# Fitting a nanobody to the helix and loops of a Nocardia toxin

The site on this PemK/MazF-like toxin from Nocardia poses a mixed chemical problem. Greasy side chains from a helix and nearby strands lie beside loops bearing aspartates. A binder must cover the nonpolar surface without stripping water from carboxylates and leaving them unpartnered. The structures and binding effects described here all come from calculation, not from experiment.

Target sequence: MKTFTTAKNVWLAVGQLWTDIYRDGTRVLLVTDFAEPTTDAKGRARCQVSYRVVVRDGAQTTSARVQRIDADRLADPKLYALVTDPKLLAWVRGVQA

Starting nanobody (VHH): EVQLVESGGGLVQPGGSLRLSCAASDYTLSSYAIGWYRQAPGKGREFVAAITRRGITLYADSVKGRFTISRDNSKNTVYLQMNSLRAEDTAVYYCAAKRHLFTDSAYWGQGTQVTVSS

Residues are numbered sequentially along each chain, not by an antibody scheme. Each mutant is built on, and compared with, the working design, meaning the best one so far. Mutations always refer to the nanobody.

At the outset, the nanobody's CDR3 lies across the target's strands and helix, while CDR2 reaches the loops holding target Asp24 and Asp57. Framework residues Tyr37, Arg45 and Phe47 meet the helix, and Tyr37 and the CDR3 residue Lys98 engage target Asp85.

## The hydrophobic patch and its rim

The mutant p.Phe102Asn underperforms by a wide margin in silico. In the starting design, this CDR3 ring nestles against target Thr19, Val28, Val83, Leu88 and Trp91, while its backbone hydrogen-bonds to the backbone of target Thr84 and Asp85. With asparagine, no reliable binding mode emerges. A small polar amide is probably a poor filling for so nonpolar a hollow.

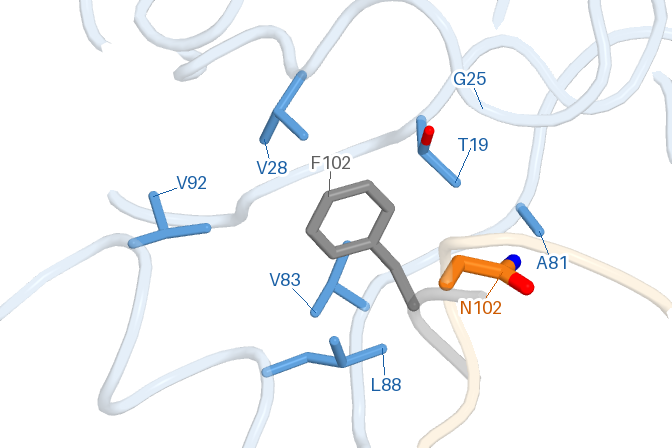
The site of p.Phe102Asn, with the old side chain in gray, the new one in orange and target residues, including Val28, Val83 and Leu88, in blue. Here and below, any dashes link polar atoms that lie close in one sampled model; some don't hold up in repeat predictions, and the text doesn't count them.

With p.Leu58Thr, the modelled interaction gets much weaker. Leu58 in CDR2 rests on target Gly58 and Trp91, whereas the threonine version cannot be placed with confidence. Being shorter and more polar, threonine likely covers the tryptophan less well.

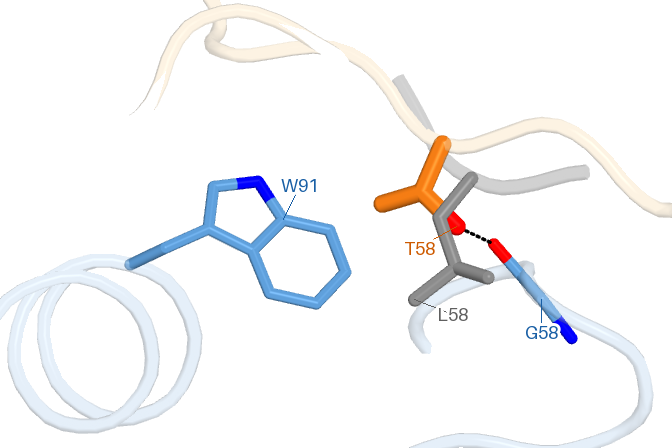
Position 58 in p.Leu58Thr, beside target Gly58 and Trp91.

The pair p.Phe102Asn/p.Asp104Phe underperforms heavily in silico. Besides removing the ring at 102, it replaces a CDR3 aspartate that touches target Thr84 and forms a backbone hydrogen bond with it. The complex is left uncertain. Asn102 is damaging by itself, and a ring two positions along does not compensate.

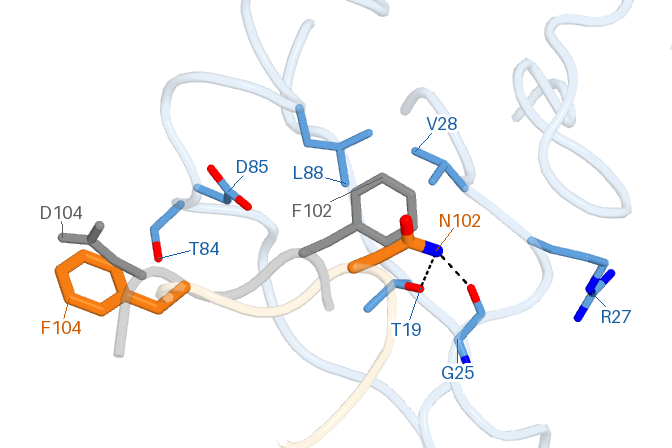
The double mutation p.Phe102Asn/p.Asp104Phe near target Val28, Thr84, Asp85 and Leu88.

Combining p.Thr57Ile/p.Phe102Leu makes the modelled interaction far weaker. The nanobody's Thr57 only grazes target Asp57 and Gly58, so suspicion falls on position 102, although the mutations are not separated. No dependable pose remains to inspect. Leucine keeps the greasy character but may lack the breadth to span the hollow.

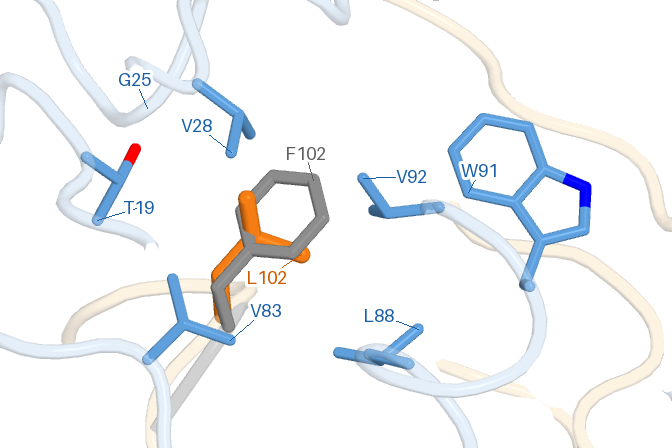
The p.Phe102Leu mutation among target Val28, Val83, Leu88 and Trp91.

For p.Ser31Thr/p.Ile56Ser/p.His100Tyr, the modelled interaction gets weaker. Ser31 in CDR1 has no stable contact to lose, but Ile56 in CDR2 leans on target Asp57, and His100 in CDR3 on target Ile21. The mutant's placement is unresolved. Shrinking one rim contact or enlarging the other could each be responsible.

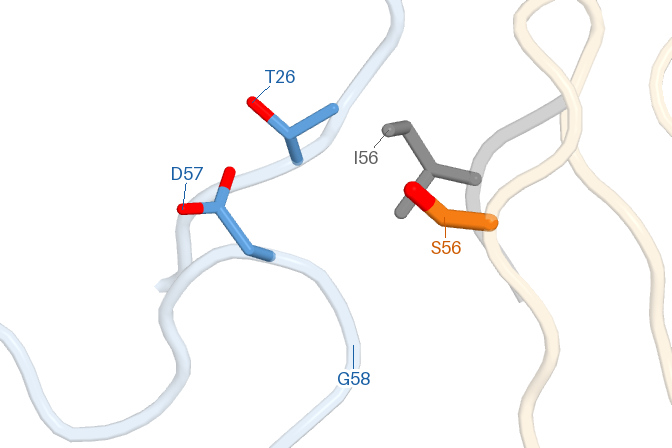
The p.Ile56Ser mutation next to target Thr26, Asp57 and Gly58.

## CDR2 and CDR3 between the acidic loops and the helix

In silico, p.Thr52Lys/p.Arg53His underperforms severely. Both original CDR2 residues address target Asp24: Thr52 through a hydrogen bond, and Arg53 through a salt bridge and a backbone hydrogen bond. The mutant finds no convincing fit. Lysine might seem a natural partner for aspartate, but it may be too long for this spot, and its effect cannot be separated from that of histidine.

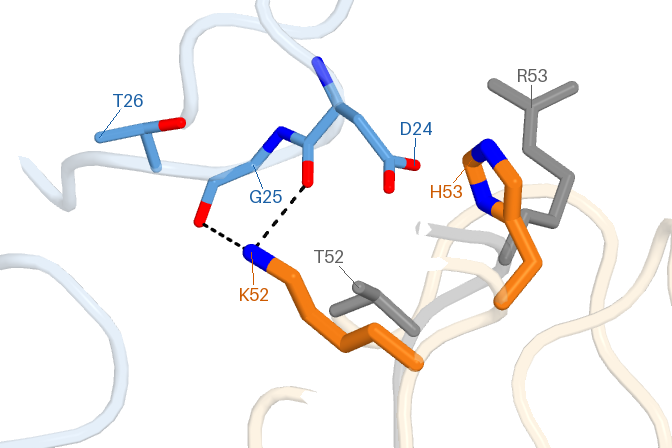
The pair p.Thr52Lys/p.Arg53His facing target Asp24, Gly25 and Thr26.

The triple mutant p.Tyr59Asn/p.His100Asn/p.Phe102Leu gives a much weaker modelled interaction. Tyr59 in CDR2 makes a backbone hydrogen bond to target Trp91, while His100 and Phe102 cover target Ile21 and the hydrophobic hollow. With all three rings gone, the prediction settles on no firm arrangement. Lost packing in CDR3 is a plausible cause.

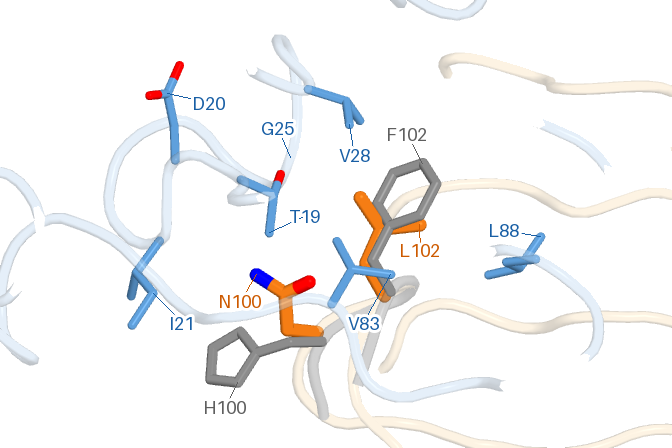
The mutations p.His100Asn/p.Phe102Leu near target Ile21, Val28, Val83 and Leu88.

Introducing p.Arg54Tyr/p.Phe102Ile/p.Asp104Glu also leads to marked underperformance in silico. Arg54 in CDR2 lies against target Asp24 and makes a backbone hydrogen bond to it, and Asp104 does likewise with target Thr84. How the mutant would sit is unclear. Branched isoleucine may substitute poorly for a flat ring at 102, but the other mutations could contribute.

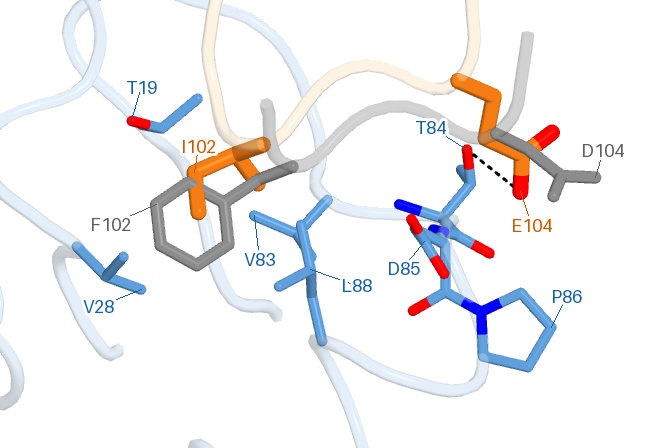
The mutations p.Phe102Ile/p.Asp104Glu beside target Val83, Thr84, Asp85 and Leu88.

With p.Arg54Thr/p.Leu58Phe/p.Tyr59Phe, the modelled interaction gets stronger. Thr54 retains arginine's packing and backbone hydrogen bond with target Asp24 and adds another hydrogen bond to it, as suits a short hydroxyl side chain beside a carboxylate. Phe58 keeps leucine's contacts with target Gly58 and Trp91 and extends to target Val55. Phe59 preserves the backbone bond to Trp91, which needs no tyrosine hydroxyl. The new contacts at 54 and 58 are both credible sources of the gain, and all three mutations enter the working design.

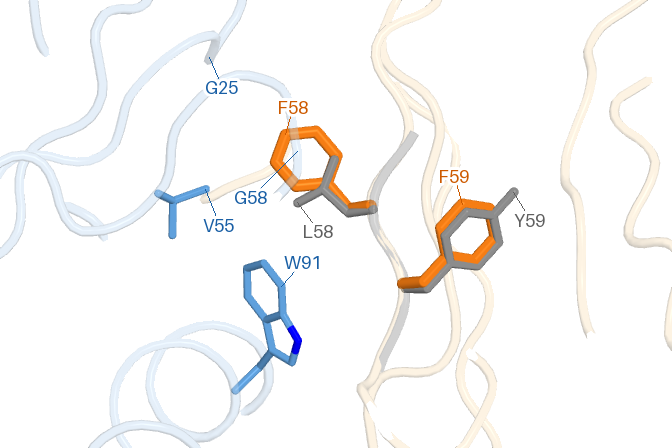
The mutations p.Leu58Phe/p.Tyr59Phe by target Val55, Gly58 and Trp91.

Against this new working design, p.Phe58Leu/p.Thr103Asn underperforms badly in silico. It withdraws the ring from target Val55, Gly58 and Trp91 and alters a CDR3 threonine that merely brushes target Thr84 and Asp85. No trustworthy pose results. Leucine serves at 58 in the starting design, so the reversion alone may not explain so large a drop.

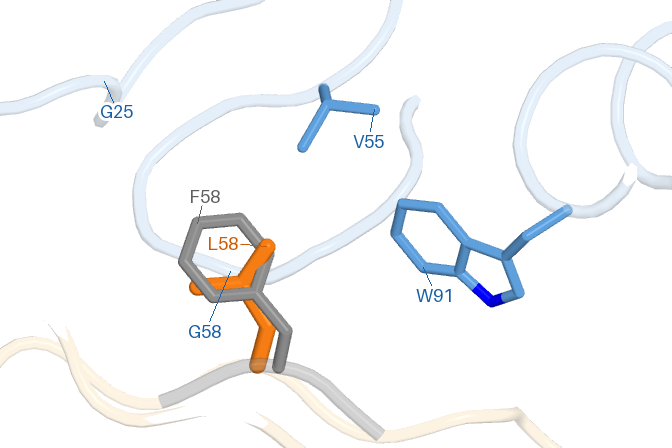
The reversion p.Phe58Leu opposite target Val55, Gly58 and Trp91.

The modelled interaction weakens sharply with p.Arg53His/p.Phe58Leu/p.Asp104Gly. This mutant gives up the arginine that pairs with target Asp24, the ring on target Trp91 and the side chain against target Thr84, and its docking is uncertain. Glycine may also loosen CDR3, but the loss cannot be assigned to any one mutation.

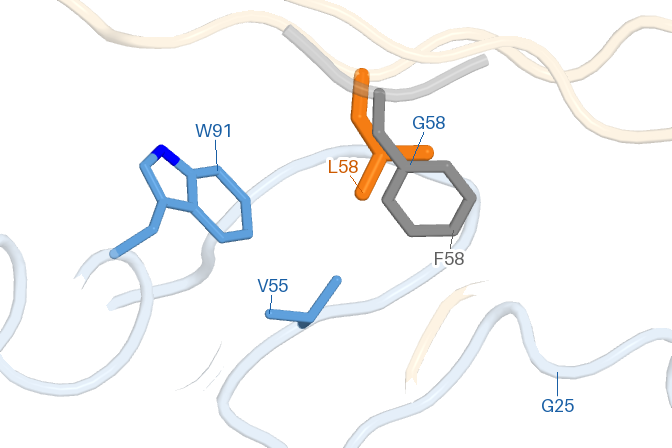
The p.Phe58Leu component of the triple mutant, with target Gly25, Val55, Gly58 and Trp91.

On its own, p.Leu101Ala is enough to underperform greatly in silico. Leu101 in CDR3 presses on target Leu88, which Phe47 and Phe102 of the nanobody also touch. With alanine, the complex is no longer well defined. A methyl group presumably leaves a gap in this hydrophobic cluster, so even a residue with one partner can matter.

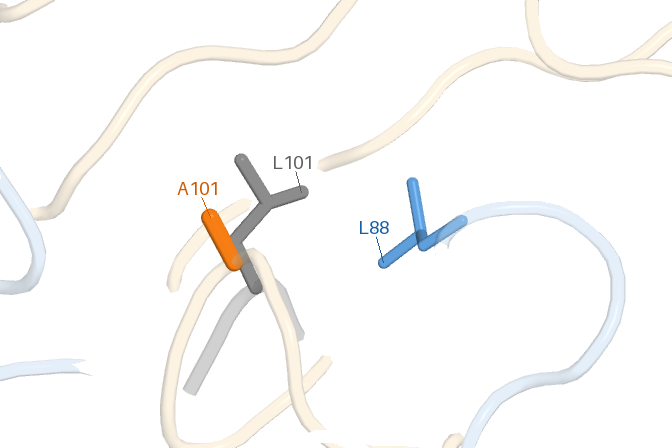
Position 101 in p.Leu101Ala, next to target Leu88.

## Around target Asp24 and the strand leading to the helix

The single mutation p.Thr54Tyr makes the modelled interaction much weaker. Thr54 fits against target Asp24 and hydrogen-bonds to it, whereas tyrosine yields no credible pose. Its hydroxyl sits at the far end of a rigid ring, probably out of position for the carboxylate. Since flexible arginine is accommodated here, shape seems to matter more than size alone.

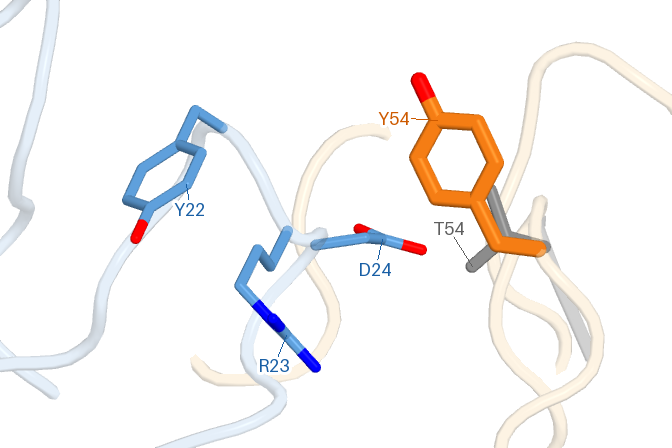
The p.Thr54Tyr mutation alongside target Tyr22, Arg23 and Asp24.

The mutant p.Thr52Ser outperforms the working design in silico. Serine keeps the hydrogen bond to target Asp24 but drops threonine's packing against it. Elsewhere, the nanobody's Phe58 and Phe102 both gain contact with target Thr26. Removing a methyl group may let this target loop settle closer to the two rings. Ser52 is carried forward.

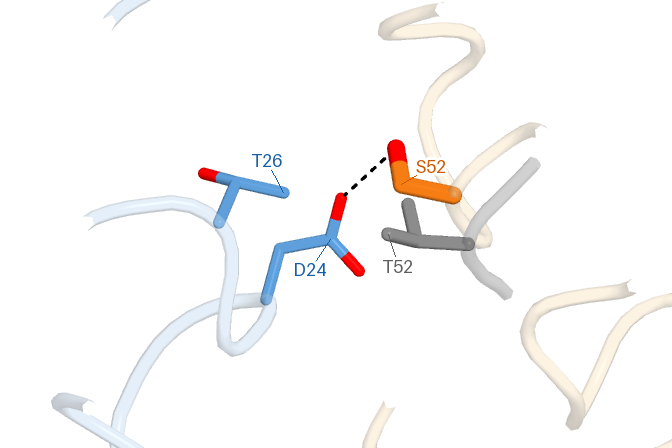
Position 52 in p.Thr52Ser, with target Asp24 and Thr26.

The same substitution further along CDR2, p.Thr57Ser, leaves the modelled interaction essentially unchanged. Threonine skims target Asp57 and Gly58, and serine skims only Gly58. This methyl group apparently has little to do at the interface, and the working design keeps Thr57.

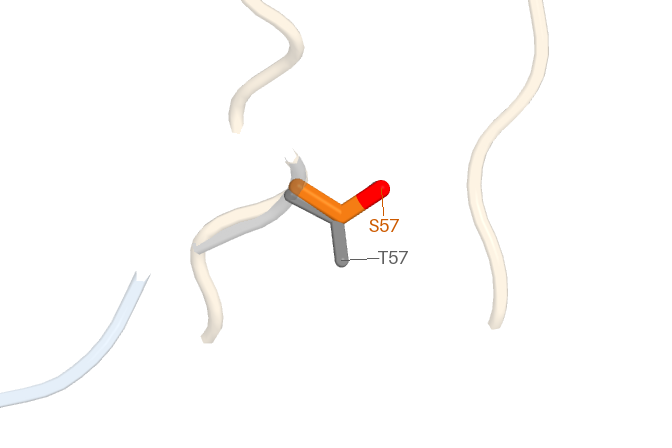
The p.Thr57Ser mutation, with no target residue near enough to be drawn.

A far weaker modelled interaction follows from p.Arg53Lys/p.Leu101Lys/p.Asp104Glu. In the working design, Arg53 binds target Asp24 and the backbone of target Arg23, Leu101 covers target Leu88, and Asp104 touches target Thr84 and Asp85. The mutant has no secure placement. Putting a charge in the hydrophobic cluster at 101 is a likely culprit, consistent with the alanine result, though it is not isolated here.

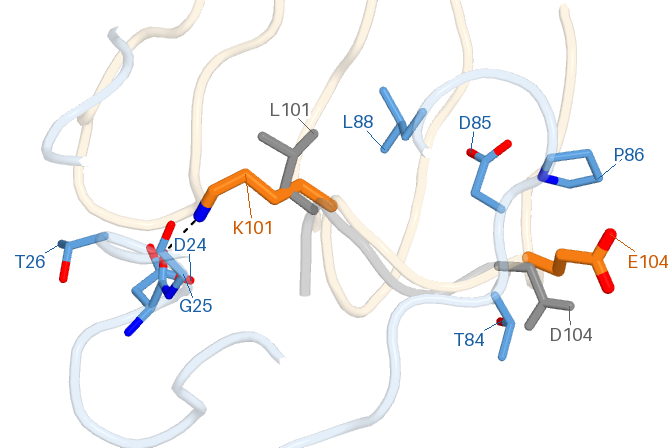
The mutations p.Leu101Lys/p.Asp104Glu near target Thr84, Asp85 and Leu88.

The pair p.Arg53His/p.Thr103Arg outperforms the working design in silico. Where Thr103 hardly reaches the target, Arg103 lies along target Ala81 and hydrogen-bonds to the backbone of target Leu82. Arginine suits an exposed strand, offering a long stem for packing and a tip that donates hydrogen bonds. His53 still touches target Asp24 but loses arginine's salt bridge and hydrogen bonds. The bond from Ser52 to Asp24 and the backbone bond from Thr54 also disappear. The strand contact may outweigh these losses, though neither mutation is tested alone. Both join the working design.

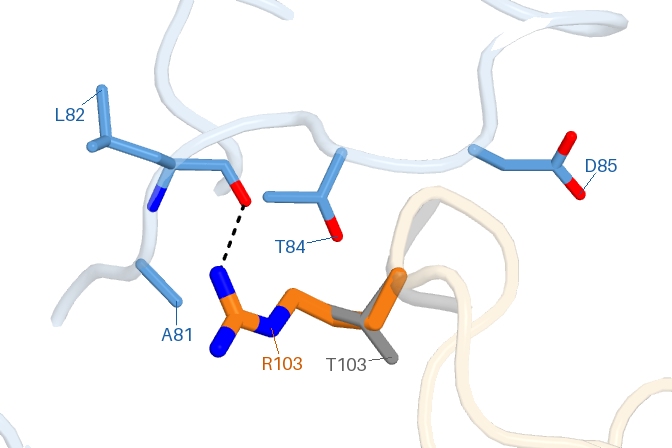
The p.Thr103Arg mutation beside target Ala81, Leu82, Thr84 and Asp85.

With p.Phe58Ala/p.Arg103Phe, the design underperforms substantially in silico. Phe58 by now covers target Thr26, Gly58 and Trp91, which alanine is too small to do, and a phenylalanine side chain at 103 cannot donate arginine's hydrogen bond to target Leu82. The binding mode becomes doubtful, and either loss could account for it.

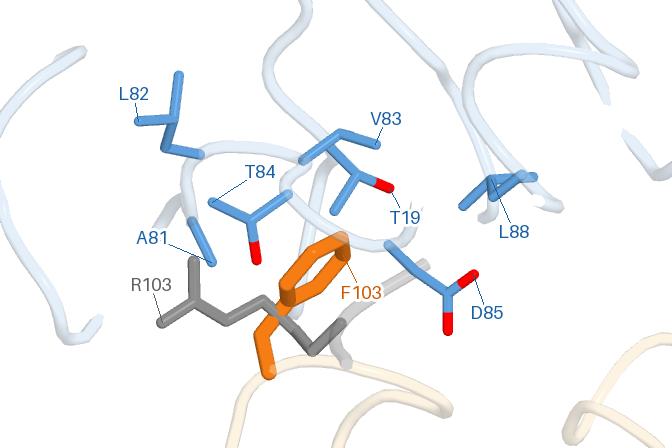
The p.Arg103Phe mutation near target Ala81, Leu82, Val83 and Thr84.

The modelled interaction gets far weaker with p.Phe102Leu/p.Asp104Gly. In the working design, Phe102 reaches target Thr26 and Val92 as well as its original partners. Asp104 sits close to the like charge of target Asp85, so removing it could relieve repulsion, but it also packs there and on target Thr84. The mutant lacks a reliable pose, and any electrostatic relief appears too small to offset the losses.

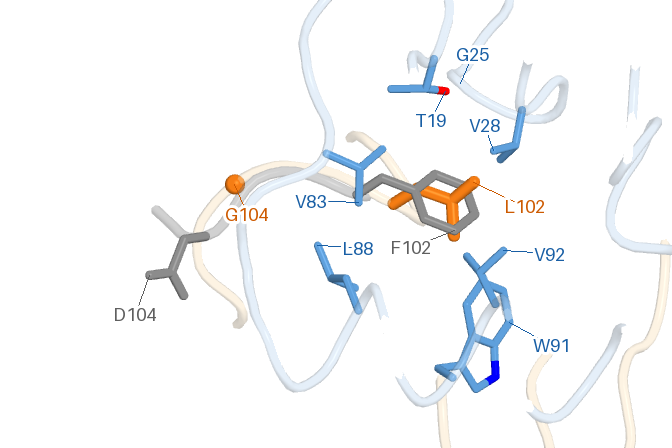
The mutations p.Phe102Leu/p.Asp104Gly, with target residues including Val28, Val83, Leu88, Trp91 and Val92.

## The whole interface

The best design overall carries p.Thr52Ser/p.Arg53His/p.Arg54Thr/p.Leu58Phe/p.Tyr59Phe/p.Thr103Arg. It far outperforms the starting nanobody in silico, and its interface is predicted with confidence.

Final sequence: EVQLVESGGGLVQPGGSLRLSCAASDYTLSSYAIGWYRQAPGKGREFVAAISHTGITFFADSVKGRFTISRDNSKNTVYLQMNSLRAEDTAVYYCAAKRHLFRDSAYWGQGTQVTVSS

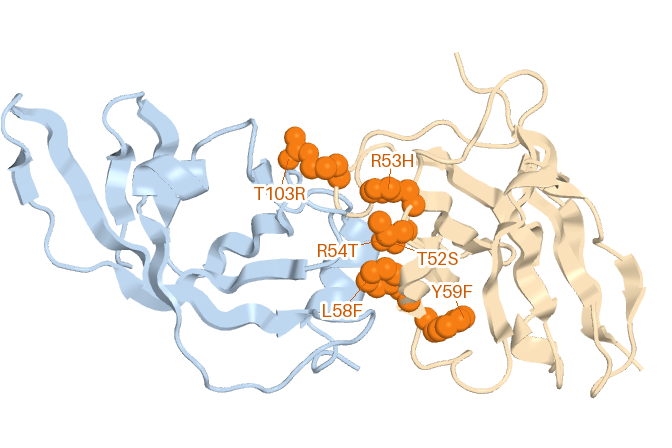
The whole final complex, with the target in pale blue, the nanobody in pale orange and the side chains that differ from the start as orange spheres.

The predictions favor a hydrophobic core on the nanobody: Phe102 in the hollow between the target's strands and helix, Leu101 against target Leu88, and a large nonpolar residue, preferably phenylalanine, at 58 against target Trp91. Every mutant that replaces Phe102 or Leu101 fares much worse, although only Asn102 and Ala101 are tested alone. Framework residues Tyr37, Arg45 and Phe47 remain on the helix, and Lys98 keeps its salt bridge to target Asp85, but none of these is varied.

Around that core, the models favor small hydroxyl residues near target Asp24, with serine at 52 and threonine at 54, while the salt bridge from 53 appears dispensable when Arg103 is present. Position 103 seems to suit a long hydrogen-bond donor that reaches the backbone of target Leu82. Position 57 accepts serine or threonine, and Asp104 is best left in place on present evidence, since it is changed only within losing combinations. The predictions argue against small or polar side chains at 58, 101 and 102, an aliphatic stand-in for the ring at 102, and a rigid, bulky ring at 54.